Antibody variants against an ArnR1-like winged helix-turn-helix domain

An arginine projecting from a helix, with several lysines nearby, marked the positively charged site studied here. The target was an ArnR1-like winged helix-turn-helix domain-containing protein from the DPANN group, possibly a single domain of it, and the binder was an antibody Fv. All structures and outcomes were computed, and none was checked by experiment.

Target sequence: MARDKTDIICDVLQIISKKGGSIKPTRLMYGSNLSHKQMKLYTEEMIKKSWIKKIENNEKQLIEITDNGRRILEKLLEMREFEITMGLRRTEE

Starting design: VH: QVQLVQSGAEVKKPGASVKVSCKASGYTFTRWEIHWVRQAPGQGLEWMGYIWPYWGDTKYNEKFKGKATMTSDTSASTAYMELSSLRSDDTAVYYCARGGSSDVQQFLYWGQGTTVTVSS VL: DIVMTQSPSTLSASVGDRVTITCKASQSVYDDLAWYQQKPGKAPKLLISDATSLLSGVPSRFSGSGSGTEFTLTISSLQPDDFATYFCQQDLKRPYTFGQGTKLEIK

Predicted structure:
Amino acid sequence: MARDKTDIICDVLQIISKKGGSIKPTRLMYGSNLSHKQMKLYTEEMIKKSWIKKIENNEKQLIEITDNGRRILEKLLEMREFEITMGLRRTEE
Amino acid sequence: QVQLVQSGAEVKKPGASVKVSCKASGYTFTRWEIHWVRQAPGQGLEWMGYIWPYWGDTKYNEKFKGKATMTSDTSASTAYMELSSLRSDDTAVYYCARGGSSDVQQFLYWGQGTTVTVSS
Amino acid sequence: DIVMTQSPSTLSASVGDRVTITCKASQSVYDDLAWYQQKPGKAPKLLISDATSLLSGVPSRFSGSGSGTEFTLTISSLQPDDFATYFCQQDLKRPYTFGQGTKLEIK
């Protein structure tokens, strides 16, 4: 089932947040079911919006969620939950 | 310093239930999944599932669906795992665990383990 | 489920020996593999993350290698403190699975 852009952004932010706020790029790509092309596209856009940032720690490149990113994630999760409650979205695992 | 401190050992009869606690300290509790891992006597380690305390989201290993229920109390910084309809083969040590810092994503922090013994 | 198979199941060795433990995944896990040490009555201790990255405070005689489906934990010169059970684990895909363990015993 194809996800729209909002669903992808929510999934990306959620995965980073569940891992303590940062994650290596390859785990993010696999966990979010993104192609290499999508990974580049979405991370560049989300960095531009200041929802995530690249950091370097012990010579490893990581992706970190920002405070703004956490605020957006909360809104997206609330919206997704409302859609589920109203029967407008299917629950998937 | 991240710490995970679990509740004490339990001895139960078949058919009972048990609720193991895992109290977290030294970090922002809601920002990390808490995983549960079991180890039967003389056996290896089995991943059971996790809870993400921020939203209450859970994922279970299919093997433990219906057996284990994972919850959390964010005000107490505590994760719980309840095992229902206990059988003798549920006898094991149960661990809670958390991933590492930003450059370590595998289980760096472990609780001390809670021994659950189910005997008739 | 991704099956993780360790070999050998038991390994007898002497202090000073070089020992090698292998872990094979039933499908590629890339570098999403950890090695743990566990002593009786204790929780597992993470030694190596991401197949090759040694954790802070872990002695340099421990090393990890491999990627994809085959991985190796090597102890270059065995010390008395190293007699324990060792587990590999993949964390690429749920359920996250462990190898059956390798017990390293004194010869």
């Amino acid at each position: 089932m194809a996800r729209d852009k909002t669903d992808i952004i929510c999934d990306v932010l959620q995965i980073i947040s569940k891992k303590g706020g940062s994650i290596k790029p390859t785990r993010l790509m696999y966990g979010s079911n993104l192609s290499h092309k999508q990974m580049k596209l979405y991370t560049e856009e989300m960095i531009k919006k200041s929802w995530i940032k690249k950091i370097e720690n012990n010579e490893k490149q990581l992706i970190e969620i920002t405070d703004n990113g956490r605020r957006i994630l909360e809104k997206l999760l609330e919206m997704r939950e409302f859609e589920i409650t109203m029967g407008l979205r299917r629950t998937e695992e | 310093q991240v710490q995970l401190v679990q509740s004490g050992a339990e001895v139960k009869k078949p058919g009972a239930s048990v609720k193991v606690s895992c109290k977290a300290s030294g970090y922002t509790f809601t920002r990390w999944e808490i995983h549960w891992v079991r180890q039967a006597p003389g056996q290896g380690l089995e991943w059971m599932g996790y809870i993400w305390p921020y939203w209450g989201d859970t994922k279970y290993n299919e093997k433990f669906k219906g057996k284990a229920t994972m919850t959390s109390d964010t005000s107490a910084s505590t994760a719980y795992m309840e095992l229902s309809s206990l059988r003798s083969d549920d006898t094991a040590v149960y661990y809670c665990a958390r991933g590492g810092s930003s450059d370590v994503q595998q289980f760096l922090y472990w609780g001390q383990g809670t021994t659950v013994t189910v005997s008739s | 489920d991704i099956v993780m198979t360790q070999s050998p199941s038991t390994l007898s060795a002497s202090v000073g020996d070089r020992v090698t433990i292998t872990c094979k995944a039933s499908q590629s896990v890339y570098d999403d593999l950890a090695w743990y040490q566990q002593k009786p009555g204790k929780a597992p201790k993470l030694l190596i993350s991401d197949a090759t990255s040694l954790l802070s405070g872990v002695p340099s005689r421990f090393s990890g290698s491999g990627s994809g489906t085959e991985f190796t934990l090597t102890i270059s010169s065995l010390q008395p403190d190293d007699f324990a059970t060792y587990f590999c684990q993949q964390d690429l895909k749920r359920p996250y699975t462990f190898g059956q363990g390798t017990k390293l015993e004194i010869k």

Binder residues are marked HC (heavy chain) or LC (light chain), and all others belong to the target. Numbering is sequential along each chain. Each variant was built on, and compared with, the best design so far, called the incumbent.

The first mutation, HC W55→R in CDR-H2, replaced a tryptophan lying against target L77 and E78. The variant was a better predicted binder and became the incumbent. Arginine retained the L77 contact and formed a salt bridge with E81, although HC W52 lost touch with L77. A positive charge probably suited this acidic stretch of helix.

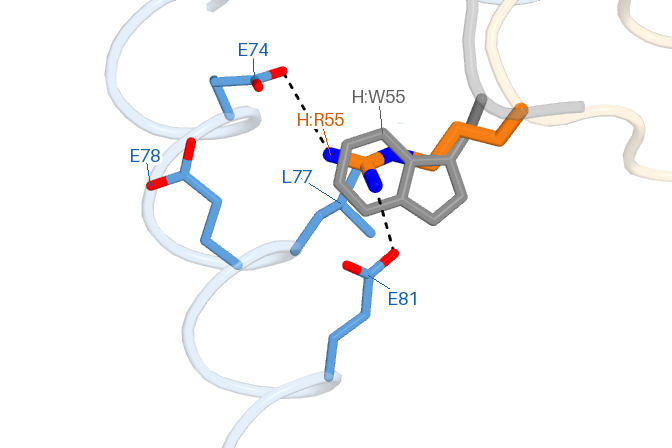
HC W55→R is shown with the old side chain gray, the new one orange, and target E74, L77, E78 and E81 blue. The close-ups each come from a single predicted structure, whose polar contacts are dashed; the discussion ignores those that don't recur across predictions.

HC R31→F in CDR-H1 came with LC Y30→D in CDR-L1. The arginine had made a backbone hydrogen bond with target G20 and rested against the like-charged R70, while the tyrosine packed against and hydrogen-bonded to target Y30. By the score, the pair was inferior. Phenylalanine kept only the backbone bond, and aspartate merely grazed target T26 and Y30. Lost packing at either position could have been responsible.

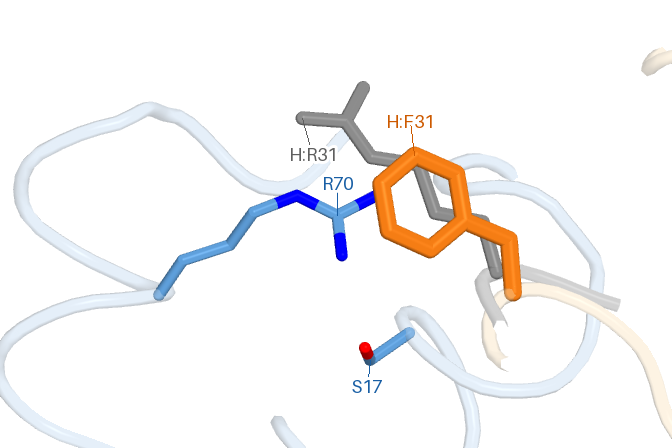
HC R31→F is shown with target S17 and R70.

HC Y54→G removed a CDR-H2 ring that only brushed target E74 and L77. The result was a far poorer predicted binder, with no reliably modelled complex. Such light contacts did not explain the drop, though glycine may have loosened the loop.

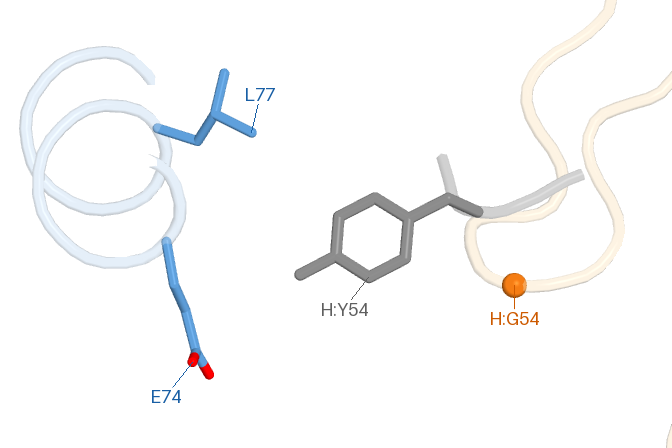
HC Y54→G is shown with target E74 and L77.

HC W52→E changed the CDR-H2 tryptophan lying across target Q14, S17 and K18. This variant scored as far inferior and could not be placed with confidence. Glutamate might have paired with K18, but presumably could not replace a broad ring covering the helix.

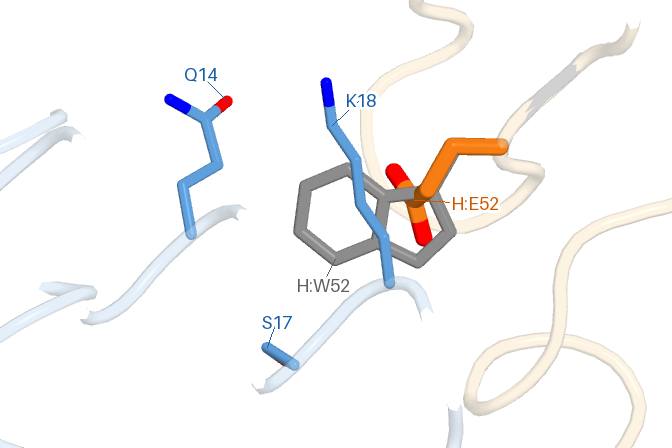
HC W52→E is overlaid on the incumbent's pose beside target Q14, S17 and K18.

HC S102→R and HC Q105→L altered CDR-H3 together. The serine had hydrogen-bonded to target N57; the glutamine had packed against I23 and R27 and hydrogen-bonded to R27 and the K24 backbone. A poorer predicted binder resulted. Arginine leaned on N57 and L62, and leucine only on R27. Losing the glutamine's hydrogen bonds was a plausible cost, though neither mutation was isolated.

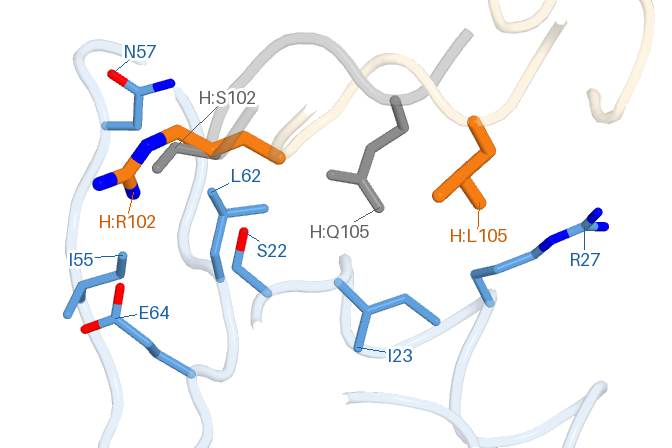
HC S102→R and HC Q105→L appear with target S22, I23, R27, I55, N57, L62 and E64.

HC S102→G replaced the same N57-bonded serine, while LC R94→Y changed a CDR-L3 arginine with no lasting target contact. The variant was superior by the score, and both mutations were carried forward. Glycine skimmed S22, the new tyrosine and LC Y96 both hydrogen-bonded to K19, and LC D50 gained a salt bridge with R27. Engaging K19 while shedding positive charge may have helped, but the credit could not be divided.

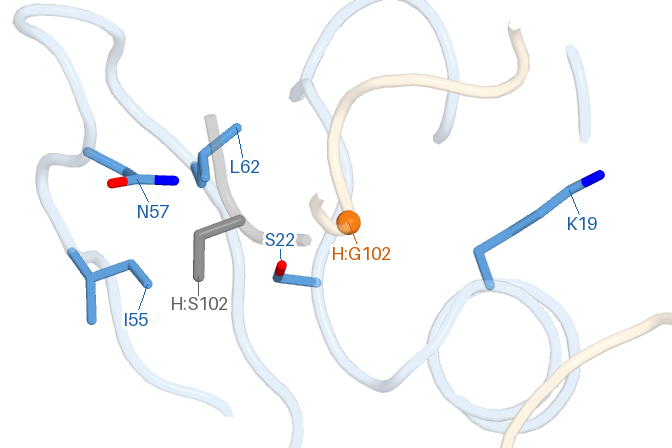
HC S102→G is shown with target K19, S22, I55, N57 and L62.

HC G102→R then replaced that glycine, which had scarcely reached target S22. Predicted binding was essentially unchanged, so glycine stayed. Arginine packed against I55 and N57 and paired with E64, and HC D103 gained a hydrogen bond to N57. The cost of ordering a long, flexible side chain may have offset these additions.

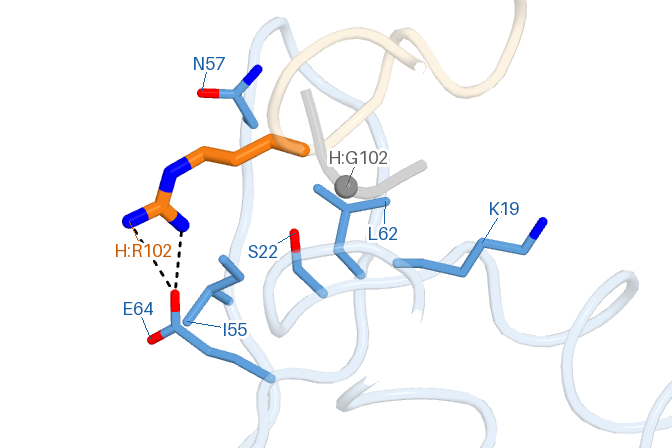
HC G102→R is shown with target K19, S22, I55, N57, L62 and E64.

HC W52→Q put a neutral amide in place of the ring covering target Q14, S17 and K18. It gave a far poorer predicted binder, without a dependable pose. Since glutamine fared like glutamate, the missing ring seemed a likelier cause than charge.

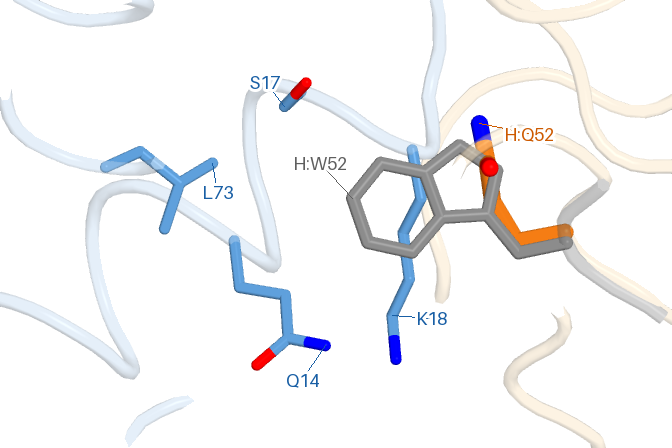
HC W52→Q is overlaid on the incumbent's pose beside target Q14, S17, K18 and L73.

LC Y30→A was combined with LC D50→L in CDR-L2. The tyrosine had no stable contact in this incumbent, whereas the aspartate formed salt bridges with target K24, R27 and K60. The score ranked this variant inferior. Alanine found no partner, leucine simply rested against K24, and both the LC D32 packing with R27 and the LC Y96 bond to K19 disappeared. Lost charge pairing was the likeliest reason, although the alanine may have contributed.

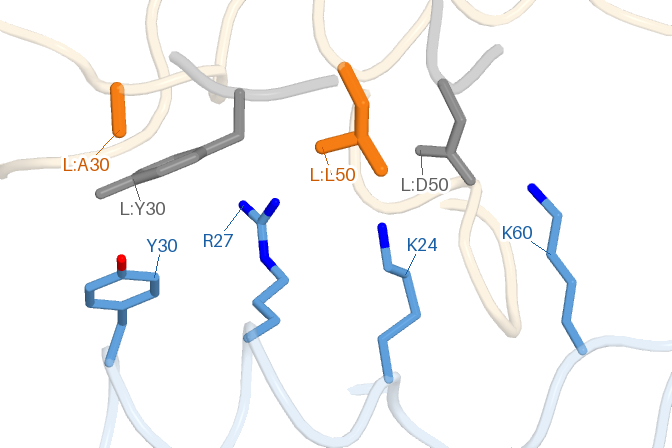
LC D50→L and LC Y30→A appear with target K24, R27, Y30 and K60.

HC W52→N swapped the tryptophan on target Q14, S17 and K18 for a shorter amide. By the score it was far inferior, and no trustworthy pose emerged. This strengthened the inference that the position needed a large packing surface.

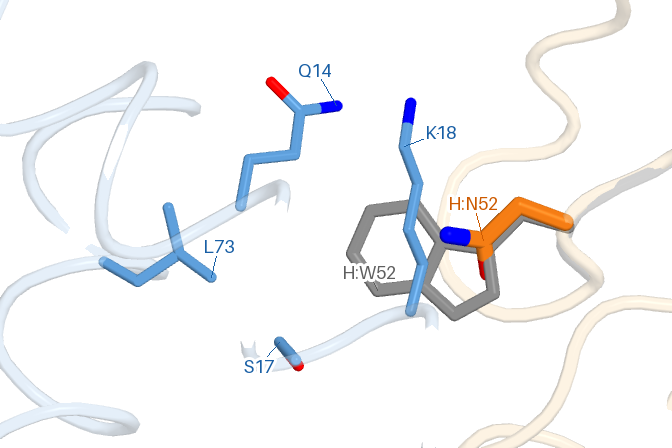
HC W52→N is overlaid on the incumbent's pose beside target Q14, S17, K18 and L73.

HC Y50→R replaced a CDR-H2 tyrosine hydrogen-bonded to target K18. The variant was a poorer predicted binder. Arginine brought positive charge close to K18, and HC W32 lost its packing with K19. Repulsion probably outweighed new hydrogen bonds from HC S101 and HC G102 to the target backbone.

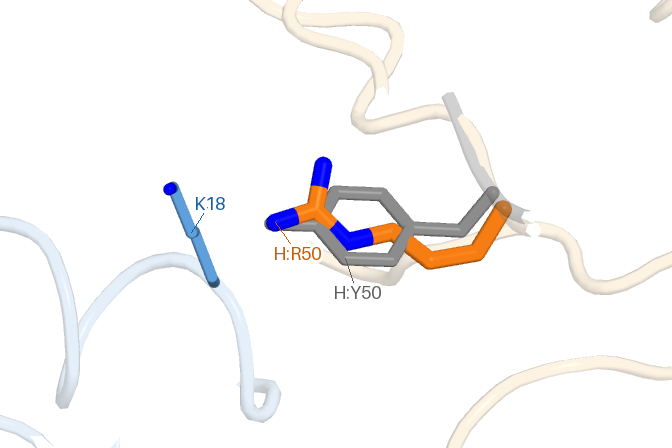
HC Y50→R is shown with target K18.

HC S101→N changed a CDR-H3 serine with no consistent target partner. The score stayed about level, and the incumbent stood. Asparagine made no lasting contact either, which probably explained the indifference.

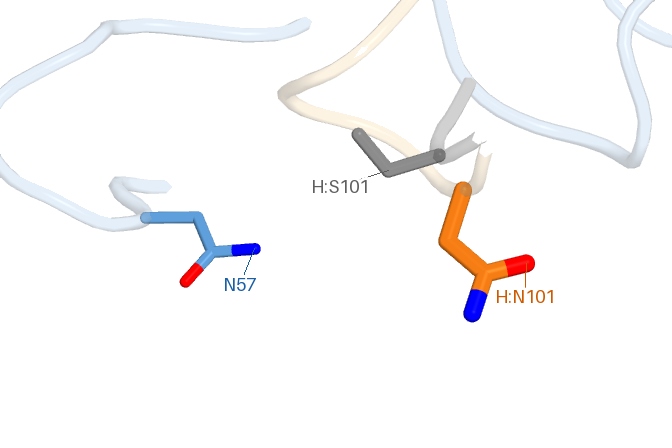
HC S101→N is shown with target N57.

HC R31→T and LC D50→M replaced the arginine touching target G20 and R70 and the aspartate paired with K24, R27 and K60. Together they produced a far poorer predicted binder. Threonine only grazed S17, K18 and G20, and methionine lay against K24 and K60 without balancing their charge. LC D32 shifted its packing from R27 to K24 and lost its R27 salt bridge, while LC D31 gained one with K60. The missing backbone bond and charge pairs may both have mattered.

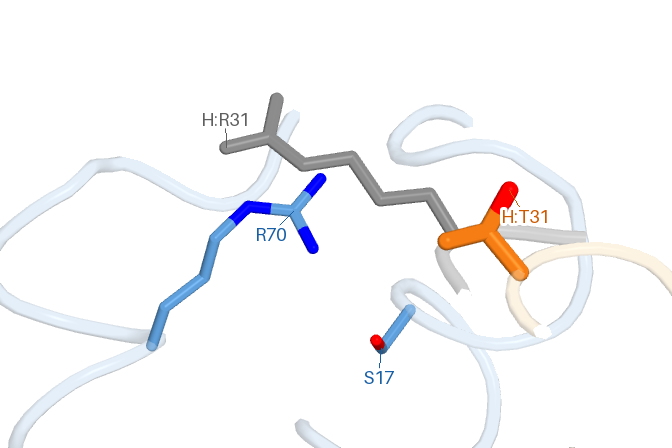
HC R31→T is shown with target S17 and R70.

LC Y96→D exchanged a CDR-L3 tyrosine hydrogen-bonded to target K19. The variant was comparable by the score and was not kept. Aspartate made no persistent contact, suggesting that the bond was dispensable and that an unpaired acid added little.

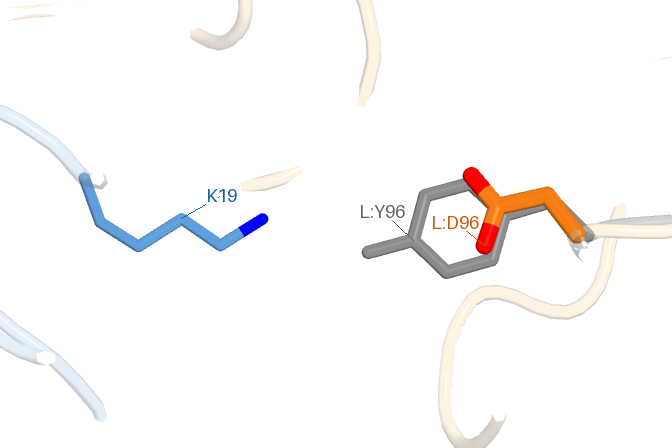
LC Y96→D is shown with target K19.

HC G99→E added a side chain at a CDR-H3 position with no regular target contact. This was a better predicted binder, and it took over as incumbent. Glutamate formed salt bridges with both K19 and R27, and HC Y50 gained packing with K18, although LC D32 and LC D50 gave up their bridges to R27. One acid reaching two basic residues apparently repaid that loss.

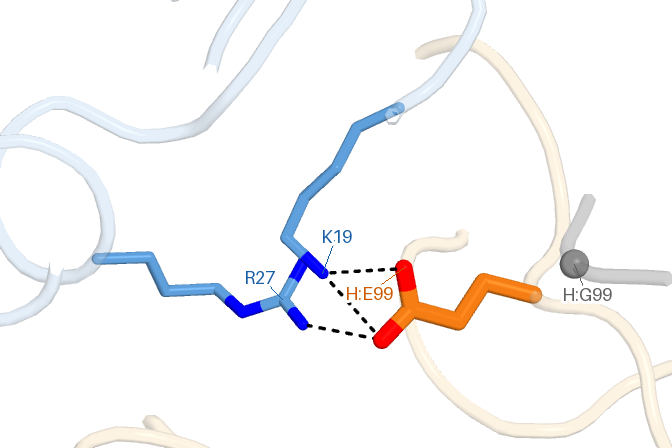
HC G99→E is shown with target K19 and R27.

That variant was the best overall and a far better predicted binder than the start, with a confidently modelled interface. It carried HC W55→R, HC G99→E, HC S102→G and LC R94→Y.

Final design: VH: QVQLVQSGAEVKKPGASVKVSCKASGYTFTRWEIHWVRQAPGQGLEWMGYIWPYRGDTKYNEKFKGKATMTSDTSASTAYMELSSLRSDDTAVYYCAREGSGDVQQFLYWGQGTTVTVSS VL: DIVMTQSPSTLSASVGDRVTITCKASQSVYDDLAWYQQKPGKAPKLLISDATSLLSGVPSRFSGSGSGTEFTLTISSLQPDDFATYFCQQDLKYPYTFGQGTKLEIK

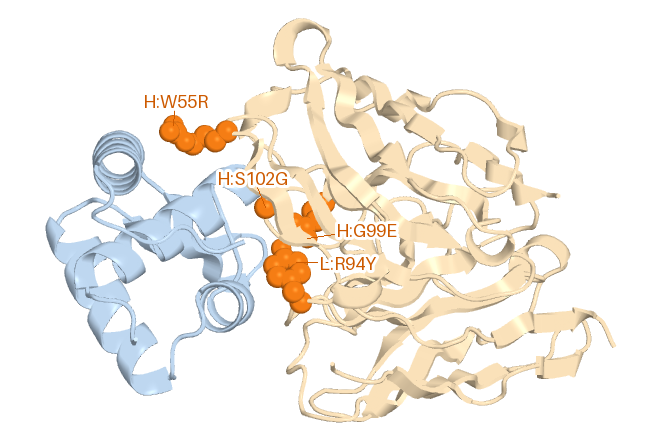
The final complex is shown with the target pale blue, the binder pale orange, and side chains differing from the start as orange spheres.

Overall, the predictions favored acids placed within reach of the target's basic residues: HC E33, HC D57 and HC E99 around K18 and K19, and LC D31, LC D32, LC D50 and LC D91 around K24, R27 and K60. They also favored aromatic rings at HC 50, HC 52 and HC 54, and arginine at HC 55, facing the acidic E74 and E81. Paired mutations gave less certain support to HC R31, the hydrogen-bonding HC Q105, and LC Y94, while HC 101, HC 102 and LC 96 tolerated the single changes tried. The predictions argued against smaller polar residues at HC 52, glycine at HC 54, positive charge beside target K18 and, probably, hydrophobic replacements for LC D50.